Side-chain edits to an antibody Fv against a bacterial plasmid stabilization system protein

The target, a plasmid stabilization system protein: MIRWLPKAQENLAAELTRIAADDEAAAKRIALVVKSHTEQLEQFPESGRPGRIHGTRELVISGLPYILPYRIRGKNVEILRFFHTSQKPPSRW

The starting Fv, with its heavy and light chains: VH: EVQLVESGGGLVQPGGSLRLSCAASGFTFVIYRMNWVRQAPGKGLEWVSWIYDLFGSIYYADSVKGRFTISRDNAKNSLSLQMNSLRDEDTAVYYCARSDWLGGQHSIAVWGQGTTVTVSS VL: DIQMTQSPSSVSASVGDRVTITCRASQGISNYLAWYQQKPGKAPKFLIYAASNLHSGVPSRFSGSGSGTDFTLTISSLQPEDFATYYCLQLYSLPYTFGGGTKVEIK

This is the structural model for those sequences.
Amino acid sequence: MIRWLPKAQENLAAELTRIAADDEAAAKRIALVVKSHTEQLEQFPESGRPGRIHGTRELVISGLPYILPYRIRGKNVEILRFFHTSQKPPSRW
Amino acid sequence: EVQLVESGGGLVQPGGSLRLSCAASGFTFVIYRMNWVRQAPGKGLEWVSWIYDLFGSIYYADSVKGRFTISRDNAKNSLSLQMNSLRDEDTAVYYCARSDWLGGQHSIAVWGQGTTVTVSS
Amino acid sequence: DIQMTQSPSSVSASVGDRVTITCRASQGISNYLAWYQQKPGKAPKFLIYAASNLHSGVPSRFSGSGSGTDFTLTISSLQPEDFATYYCLQLYSLPYTFGGGTKVEIK
């Protein structure tokens, strides 16, 4: 099961809202691509690369400049953040 | 040009069912959290439910949980509320509303004009 | 559930008056508070988000303040078109809850 933690939801909502102000089609496309990647991640939880924080992994969104830090908790995949690849990640999630 | 237009209200007997629809236009429907809010005659506003399809999240007020089902069709830009086991206290104007990300919050910002549901014997 | 208590329940005021409406939360809600105006037979109109930020297109005579449990909507100089009922809404925790409303009557 995919669980978006509160900060990850805030990250995605803010980014999509910002993009939609200038380009609605891009915002829709990004939303659908992100959703598709997280559905694949549910099937293959270990498909992301090892994260820079111990105990975490990172999913790179193909064709887009975004990264999803996540962790595996039993049957759940917890999405911790949604970052543009140019952003500086925090020291803790 | 952002519009929300509710439909499907009417008169129904207690225990009956009704399905409300909300047609959305002028914005990228799939990225927004959508709400139902109701107002009984002469009374205040009551939040009923929201759906945030992007994260697979749905929540209901306790007063409607188990009887109402919120859903959305992103291909048709449509929000729905299936109302079952209706009671007299469900009589209200039902508003479709979009939440906007403002000031770090999902504020209920854009409202339709409402559709009236009357539950009466 | 977080209860939102509005006061007064109604107020009669003249054009040009300063009107203050209060909203109190039963627990701390930080600044997760919005204000709405509703005229009879109409949908609510969004006024203020995050306790103090004026929504686009809302006249500058409206202002909001507060944090934690105590919040205020102020109309600095009441106009005839401000005859309406005003609602606060907490967005801190589910279920989201509105205040009971404050009816502003002109004259």
């Amino acid at each position: 099961m995919i669980r978006w933690l509160p900060k990850a939801q805030e990250n995605l909502a803010a980014e999509l809202t910002r993009i939609a102000a200038d380009d609605e089609a891009a915002a829709k496309r990004i939303a659908l691509v992100v959703k598709s990647h997280t559905e694949q991640l549910e099937q293959f939880p270990e498909s992301g690369r090892p994260g820079r924080i111990h105990g975490t992994r990172e999913l790179v969104i193909s064709g887009l400049p975004y990264i999803l830090p996540y962790r595996i908790r039993g049957k759940n995949v917890e999405i911790l953040r949604f970052f543009h690849t140019s952003q500086k990640p925090p020291s803790r999630w | 040009e952002v519009q929300l237009v509710e439909s499907g209200g009417g008169l129904v007997q207690p225990g009956g069912s009704l399905r409300l629809s909300c047609a959305a236009s002028g914005f990228t429907f799939v990225i927004y959290r959508m709400n139902w809010v109701r107002q009984a005659p002469g009374k205040g506003l009551e939040w009923v439910s929201w759906i945030y399809d992007l994260f697979g999240s749905i929540y209901y007020a306790d007063s409607v949980k188990g009887r109402f089902t919120i859903s959305r069709d992103n291909a048709k830009n449509s929000l729905s509320l299936q109302m079952n086991s209706l009671r007299d206290e469900d009589t209200a104007v039902y508003y479709c509303a979009r939440s906007d990300w403002l000031g770090g919050q999902h504020s209920i910002a854009v409202w339709g004009q409402g559709t009236t549901v009357t539950v009466s014997s | 559930d977080i209860q939102m208590t509005q006061s007064p329940s109604s107020v009669s005021a003249s054009v040009g008056d300063r009107v203050t409406i209060t909203c109190r939360a039963s627990q701390g809600i930080s600044n997760y508070l919005a204000w709405y105006q509703q005229k009879p037979g109409k949908a609510p109109k969004f006024l203020i988000y995050a306790a103090s930020n004026l929504h686009s297109g809302v006249p500058s005579r409206f202002s909001g303040s507060g944090s934690g449990t105590d919040f205020t909507l102020t109309i600095s100089s009441l106009q005839p078109e401000d005859f309406a009922t005003y609602y606060c809404l907490q967005l801190y925790s589910l279920p989201y809850t509105f205040g009971g409303g404050t009816k502003v009557e002109i004259k």

The site was mostly helical, with target Trp4 contributed by a strand. In the starting design, CDR-H1 set heavy Thr28 against target Lys28 and heavy Ile31 against target Leu16. In CDR-H2, heavy Asp53 formed a salt bridge and a backbone hydrogen bond with target Lys35, heavy Leu54 rested on target Ala31, and heavy Phe55 lay against target Trp4, Gln9 and Leu12. From CDR-H3, heavy Trp101 covered target Glu10, Ala13 and Ala14.

All structures and changes in binding here were computed, not measured. Residues are numbered sequentially along each chain, and each candidate was built from the best design so far, called the template.

1. The variant with heavy S99Q and I108Y was built from the starting design and was predicted to be the weaker binder. Neither original CDR-H3 residue had a steady target contact, and the candidate could not be placed reliably on the target. The larger side chains may have disturbed the shape of the loop.

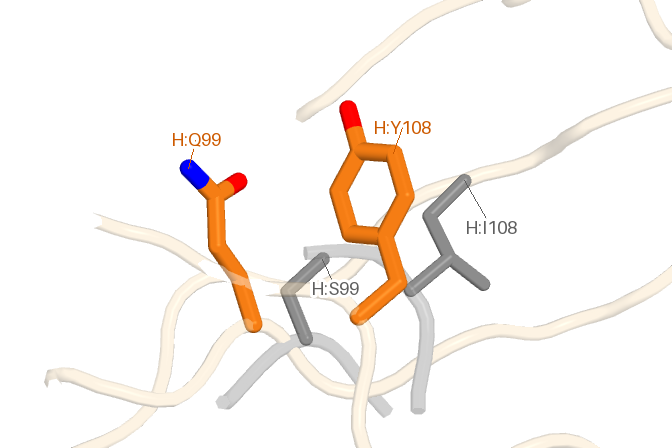
Heavy S99Q and I108Y, with old side chains in gray and new ones in orange; target residues, blue in other close-ups, are too distant to be drawn. The close-ups each come from a single predicted structure, whose polar contacts are dashed; only those that persist from model to model count as bonds in the text.

2. Heavy F55H likely disfavored complex formation, according to the prediction. Phenylalanine had met target Trp4, Gln9 and Leu12, whereas histidine left the binding geometry uncertain. A smaller, more polar ring probably made a poorer partner for the tryptophan and leucine.

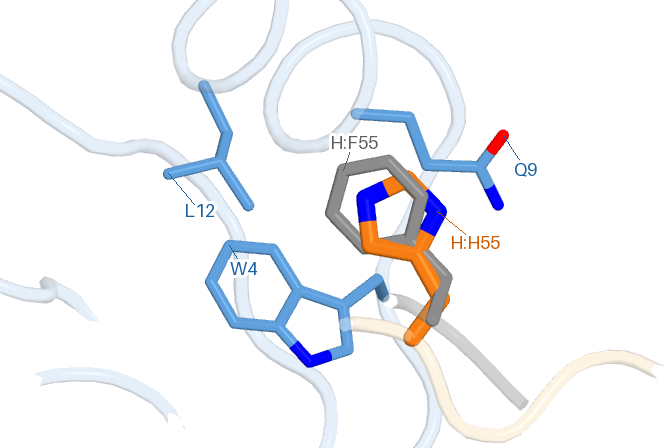
Heavy F55H beside target Trp4, Gln9 and Leu12.

3. With heavy D53R and H106Y, the predicted strength of binding shrank sharply. Heavy Asp53 had paired with target Lys35, while heavy His106 had only grazed target Ala13. No dependable structure emerged. Replacing a salt bridge with two positive charges is a plausible cause, although neither edit was tested alone.

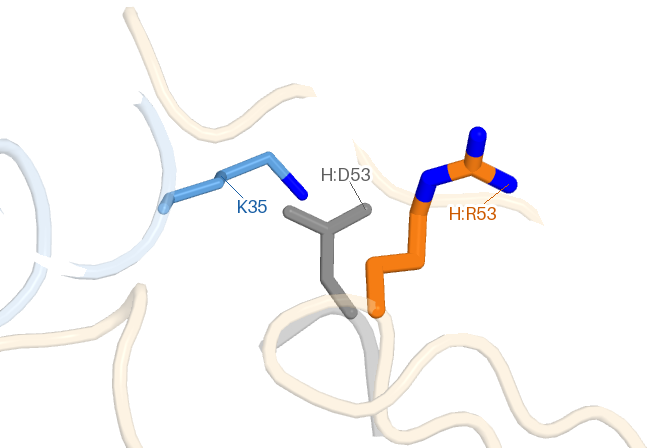
Heavy D53R near target Lys35, with the variant laid onto the template's pose.

4. The candidate carrying heavy F55W and S57Y was modelled as a weaker binder than the template, and its placement was unclear. Heavy Ser57 had made no lasting contact. Two bulkier side chains may have crowded CDR-H2 where heavy Phe55 had fitted against target Trp4, Gln9 and Leu12.

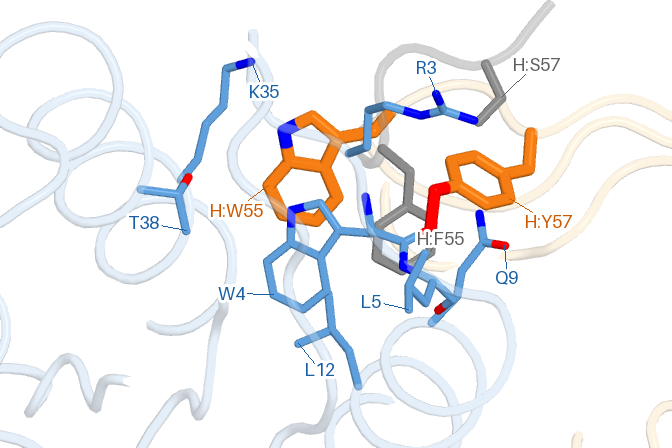
Heavy F55W and S57Y among target residues including Trp4, Gln9, Leu12 and Lys35.

5. Heavy T28A was predicted to favor complex formation strongly. Threonine had leaned on target Lys28; alanine kept that contact and also reached target Glu24, adding a backbone hydrogen bond. Heavy Tyr32 gained a hydrogen bond to the same glutamate and heavy Val30 met target Leu32, while heavy Leu54 left target Ala31. Removing a branched side chain may have let CDR-H1 settle closer to the helix. This candidate became the template.

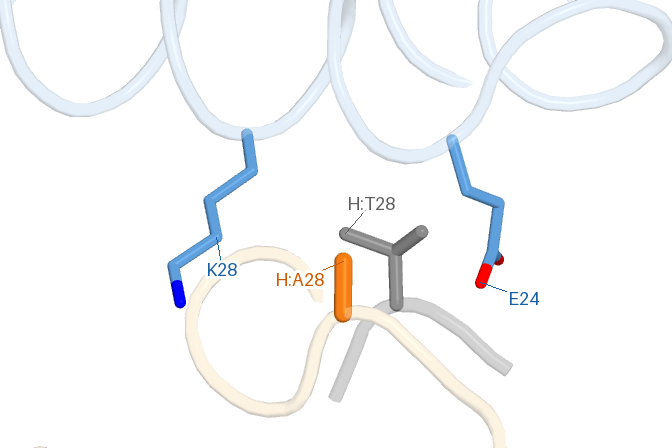
Heavy T28A with target Glu24 and Lys28.

6. For the heavy G26R and Y52W variant, computed binding strength fell. Arginine merely brushed target Glu24, where glycine had made no steady contact. Tryptophan sat more fully against target Ala13 than tyrosine had, and heavy Leu54 picked up target Leu12 and Ala31. These added contacts did not explain the decline.

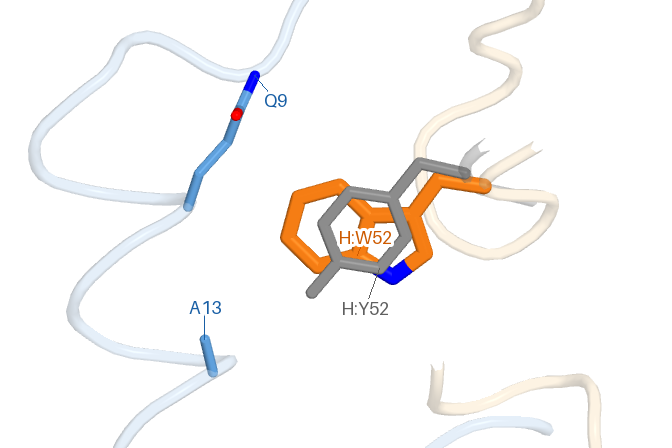
Heavy Y52W with target Gln9 and Ala13.

7. Built with heavy G26R and F55L, the next candidate was expected to be the weaker binder. Arginine again only skimmed target Glu24. Leucine kept target Trp4 and Gln9 but lost Leu12. Heavy Val30 also lost target Leu32, although heavy Leu54 gained target Ala31 and Lys35. Leucine's shorter reach may have mattered, but its effect was not isolated.

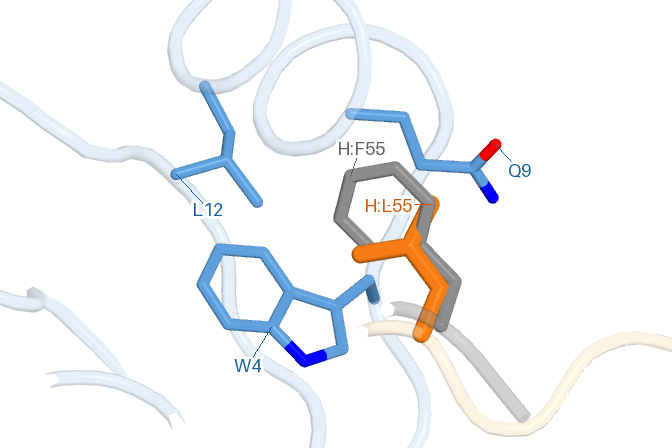
Heavy F55L against target Trp4, Gln9 and Leu12.

8. Heavy F55T and W101I were predicted to disfavor complex formation strongly. The phenylalanine had covered target Trp4, Gln9 and Leu12, and the tryptophan target Glu10, Ala13, Ala14 and Thr17. Without them, no convincing arrangement was found. Smaller, branched side chains probably could not replace two broad aromatic surfaces.

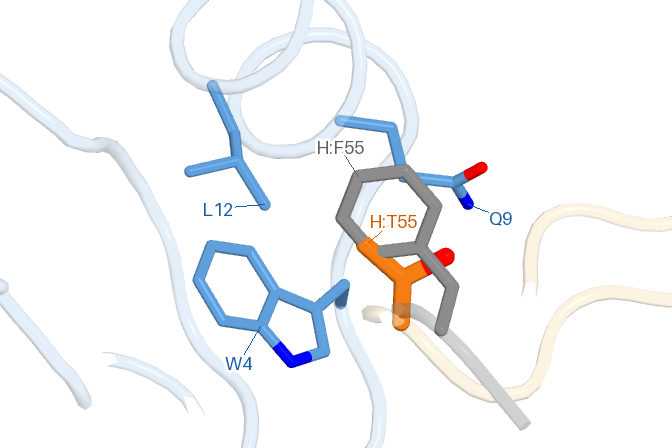
Heavy F55T near target Trp4, Gln9 and Leu12.

9. With heavy F27E and S57Q, the modelled strength of binding grew. Heavy Phe27 had hardly reached target Glu24, but glutamate made a backbone hydrogen bond to it and rested on target Ala25. Heavy Gln57 gained a faint contact with target Gln9, while heavy Ala28 and Tyr32 lost their hydrogen bonds to target Glu24. Since two glutamates should repel, any benefit in CDR-H1 more likely came from loop position than from charge pairing. Both edits entered the template.

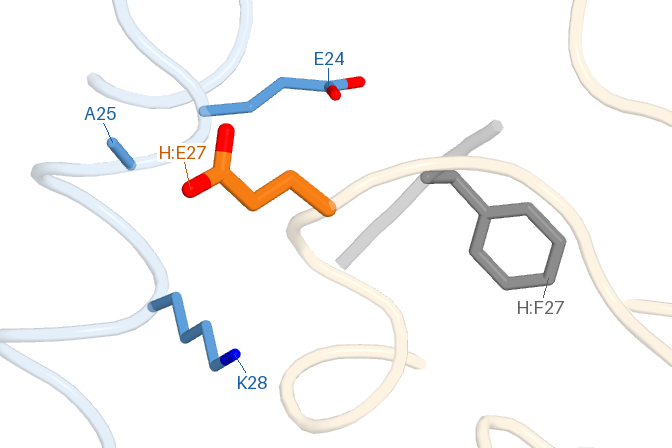
Heavy F27E with target Glu24, Ala25 and Lys28.

10. The heavy Y52W and F55Q variant, made from this new template, was predicted to be much the weaker binder. Tryptophan firmed up a marginal contact with target Ala13, glutamine retained target Trp4, Gln9 and Leu12, and heavy Leu54 gained target Leu12 and Lys35. Contacts alone did not explain the result. Burying a polar amide in place of a nonpolar ring may have been costly.

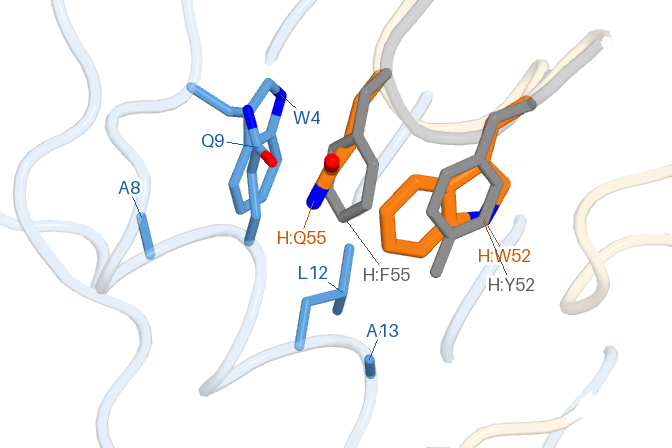
Heavy F55Q and Y52W with target Trp4, Ala8, Gln9, Leu12 and Ala13.

11. Heavy Y32N and W101L strongly disfavored complex formation in the model. Asparagine lost tyrosine's slight contact with target Ala20. Leucine held target Ala13 and Thr17 but gave up Glu10 and Ala14, while heavy Leu54 gained target Leu12. Reduced coverage of the helix probably contributed, though either edit could have been responsible.

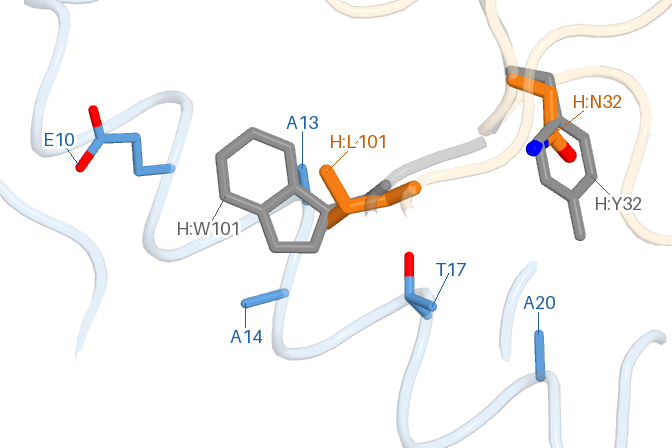
Heavy W101L and Y32N with target Glu10, Ala13, Ala14, Thr17 and Ala20.

12. For heavy F55R, expected binding strength dropped steeply. The contacts with target Trp4, Gln9 and Leu12 gave way to an uncertain placement. Because this edit stood alone, it suggested that a flexible, charged side chain suited this largely nonpolar patch poorly.

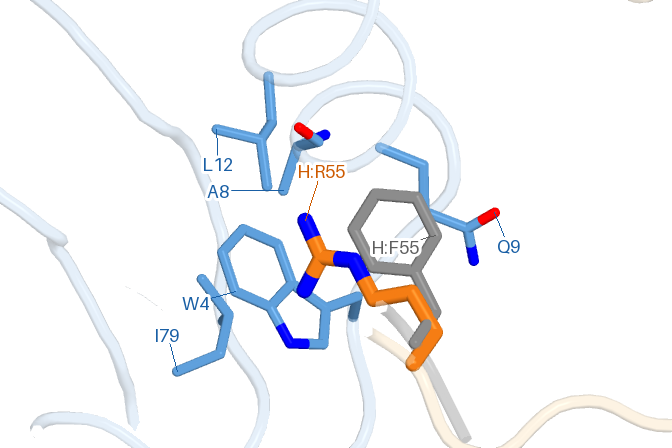
Heavy F55R laid onto the template's pose, near target Trp4, Ala8, Gln9, Leu12 and Ile79.

13. The candidate with heavy A28N and I31V was computed to be a far weaker binder than the template. Heavy Ala28 had lain against target Glu24, and heavy Ile31 against target Leu16 and Ala27. The new contacts could not be assigned. Added bulk at the first position, lost hydrophobic reach at the second, or both may have unseated CDR-H1.

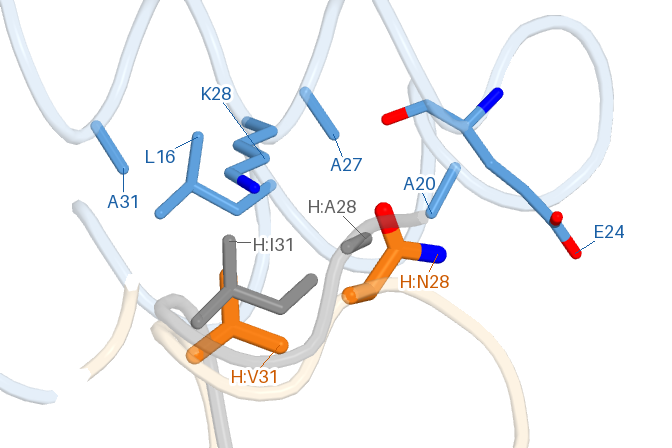
Heavy I31V and A28N among target residues including Leu16, Glu24, Ala27 and Lys28.

14. Heavy W101F and H106F likely favored complex formation, as modelled. Heavy Phe101 kept target Glu10, Ala13 and Ala14 while releasing Thr17, and heavy Phe106 pressed against target Ala13, which histidine had only grazed. Small alanines leave a shallow helical surface that two flat, nonpolar rings may have covered well. The edits were carried into the template together, their separate shares unknown.

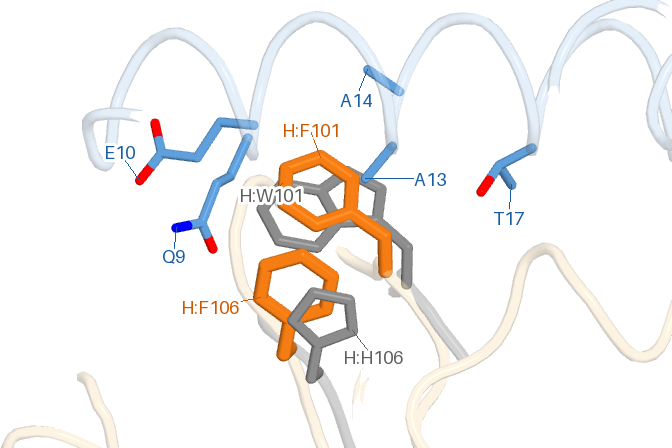
Heavy W101F and H106F with target Gln9, Glu10, Ala13, Ala14 and Thr17.

15. For the heavy G26N variant, predicted binding strength persisted at about the same level. Asparagine, like glycine in this template, made only glancing contact with target Glu24. Heavy Ala28 regained its backbone hydrogen bond to that residue without evident benefit, and the template stayed unchanged.

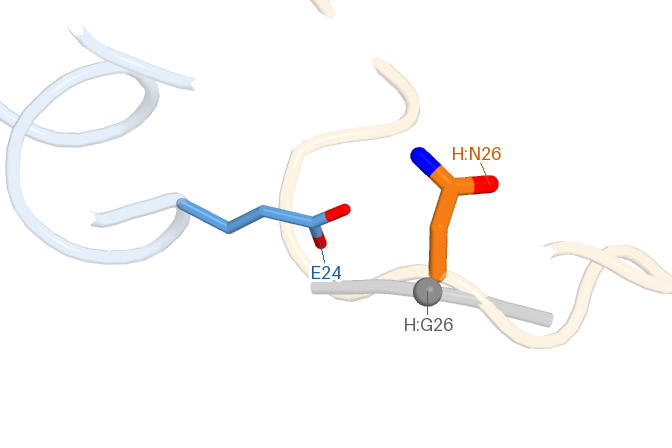
Heavy G26N beside target Glu24.

16. The variant with heavy F101L and G104E was predicted to be the weaker binder by a wide margin. Leucine lost target Glu10 and Ala14 and scarcely reached Ala13, and heavy Ile31 lost target Ala27. Heavy Gly104 had brushed target Glu10, whereas glutamate found no steady partner. Loss of the ring, repulsion between the glutamates, or both could account for this.

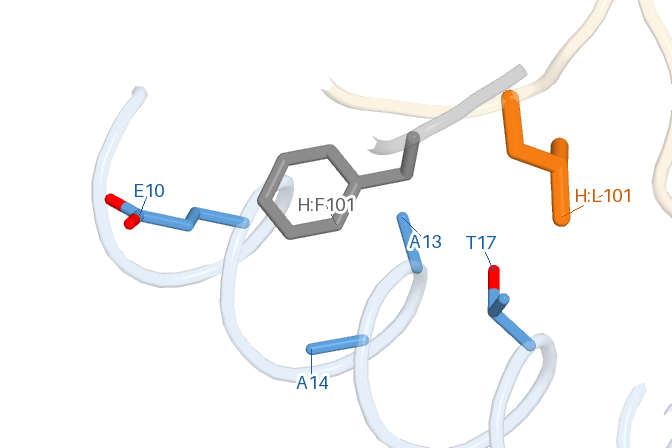
Heavy F101L with target Glu10, Ala13, Ala14 and Thr17.

The best design was candidate 14, carrying heavy F27E, T28A, S57Q, W101F and H106F with the light chain unchanged. Its interface was modelled with confidence, and its predicted binding was far better than that of the start.

Its sequence: VH: EVQLVESGGGLVQPGGSLRLSCAASGEAFVIYRMNWVRQAPGKGLEWVSWIYDLFGQIYYADSVKGRFTISRDNAKNSLSLQMNSLRDEDTAVYYCARSDFLGGQFSIAVWGQGTTVTVSS VL: DIQMTQSPSSVSASVGDRVTITCRASQGISNYLAWYQQKPGKAPKFLIYAASNLHSGVPSRFSGSGSGTDFTLTISSLQPEDFATYYCLQLYSLPYTFGGGTKVEIK

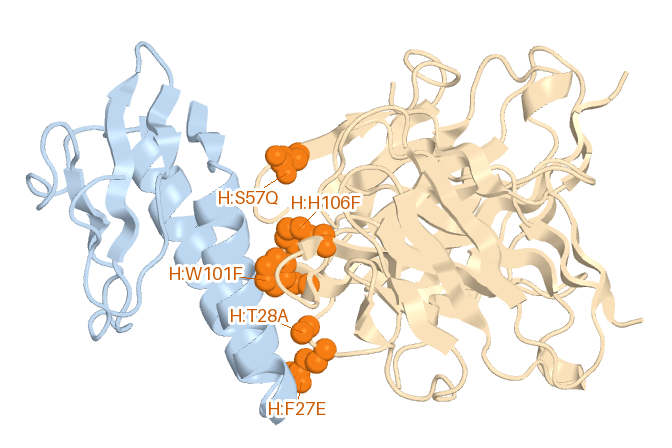
The whole final complex, with the target in pale blue, the binder in pale orange and side chains that differ from the start as orange spheres.

Against this target, the predictions favored an interface carried by all three heavy-chain loops. In CDR-H1, they favored a small alanine at heavy position 28 beside target Glu24, the only gain traced to a single edit. Around it, heavy Glu27 supplied a backbone hydrogen bond to that glutamate, heavy Val30 met target Lys28, and hydrophobic heavy Ile31 met target Leu16 and Ala27. In CDR-H2, they favored acidic heavy Asp53 opposite target Lys35 and heavy Phe55 against target Trp4, Gln9 and Leu12. In CDR-H3, they favored phenyl rings at heavy positions 101 and 106, over the surface around target Ala13.

The clearest thing to avoid was replacing heavy Phe55, since every candidate that did so was predicted to bind less well. Paired edits also argued, less directly, against a positive charge at heavy position 53, tryptophan at 52, arginine at 26 and aliphatic side chains at 101. Extra contacts alone were no assurance of better predicted binding.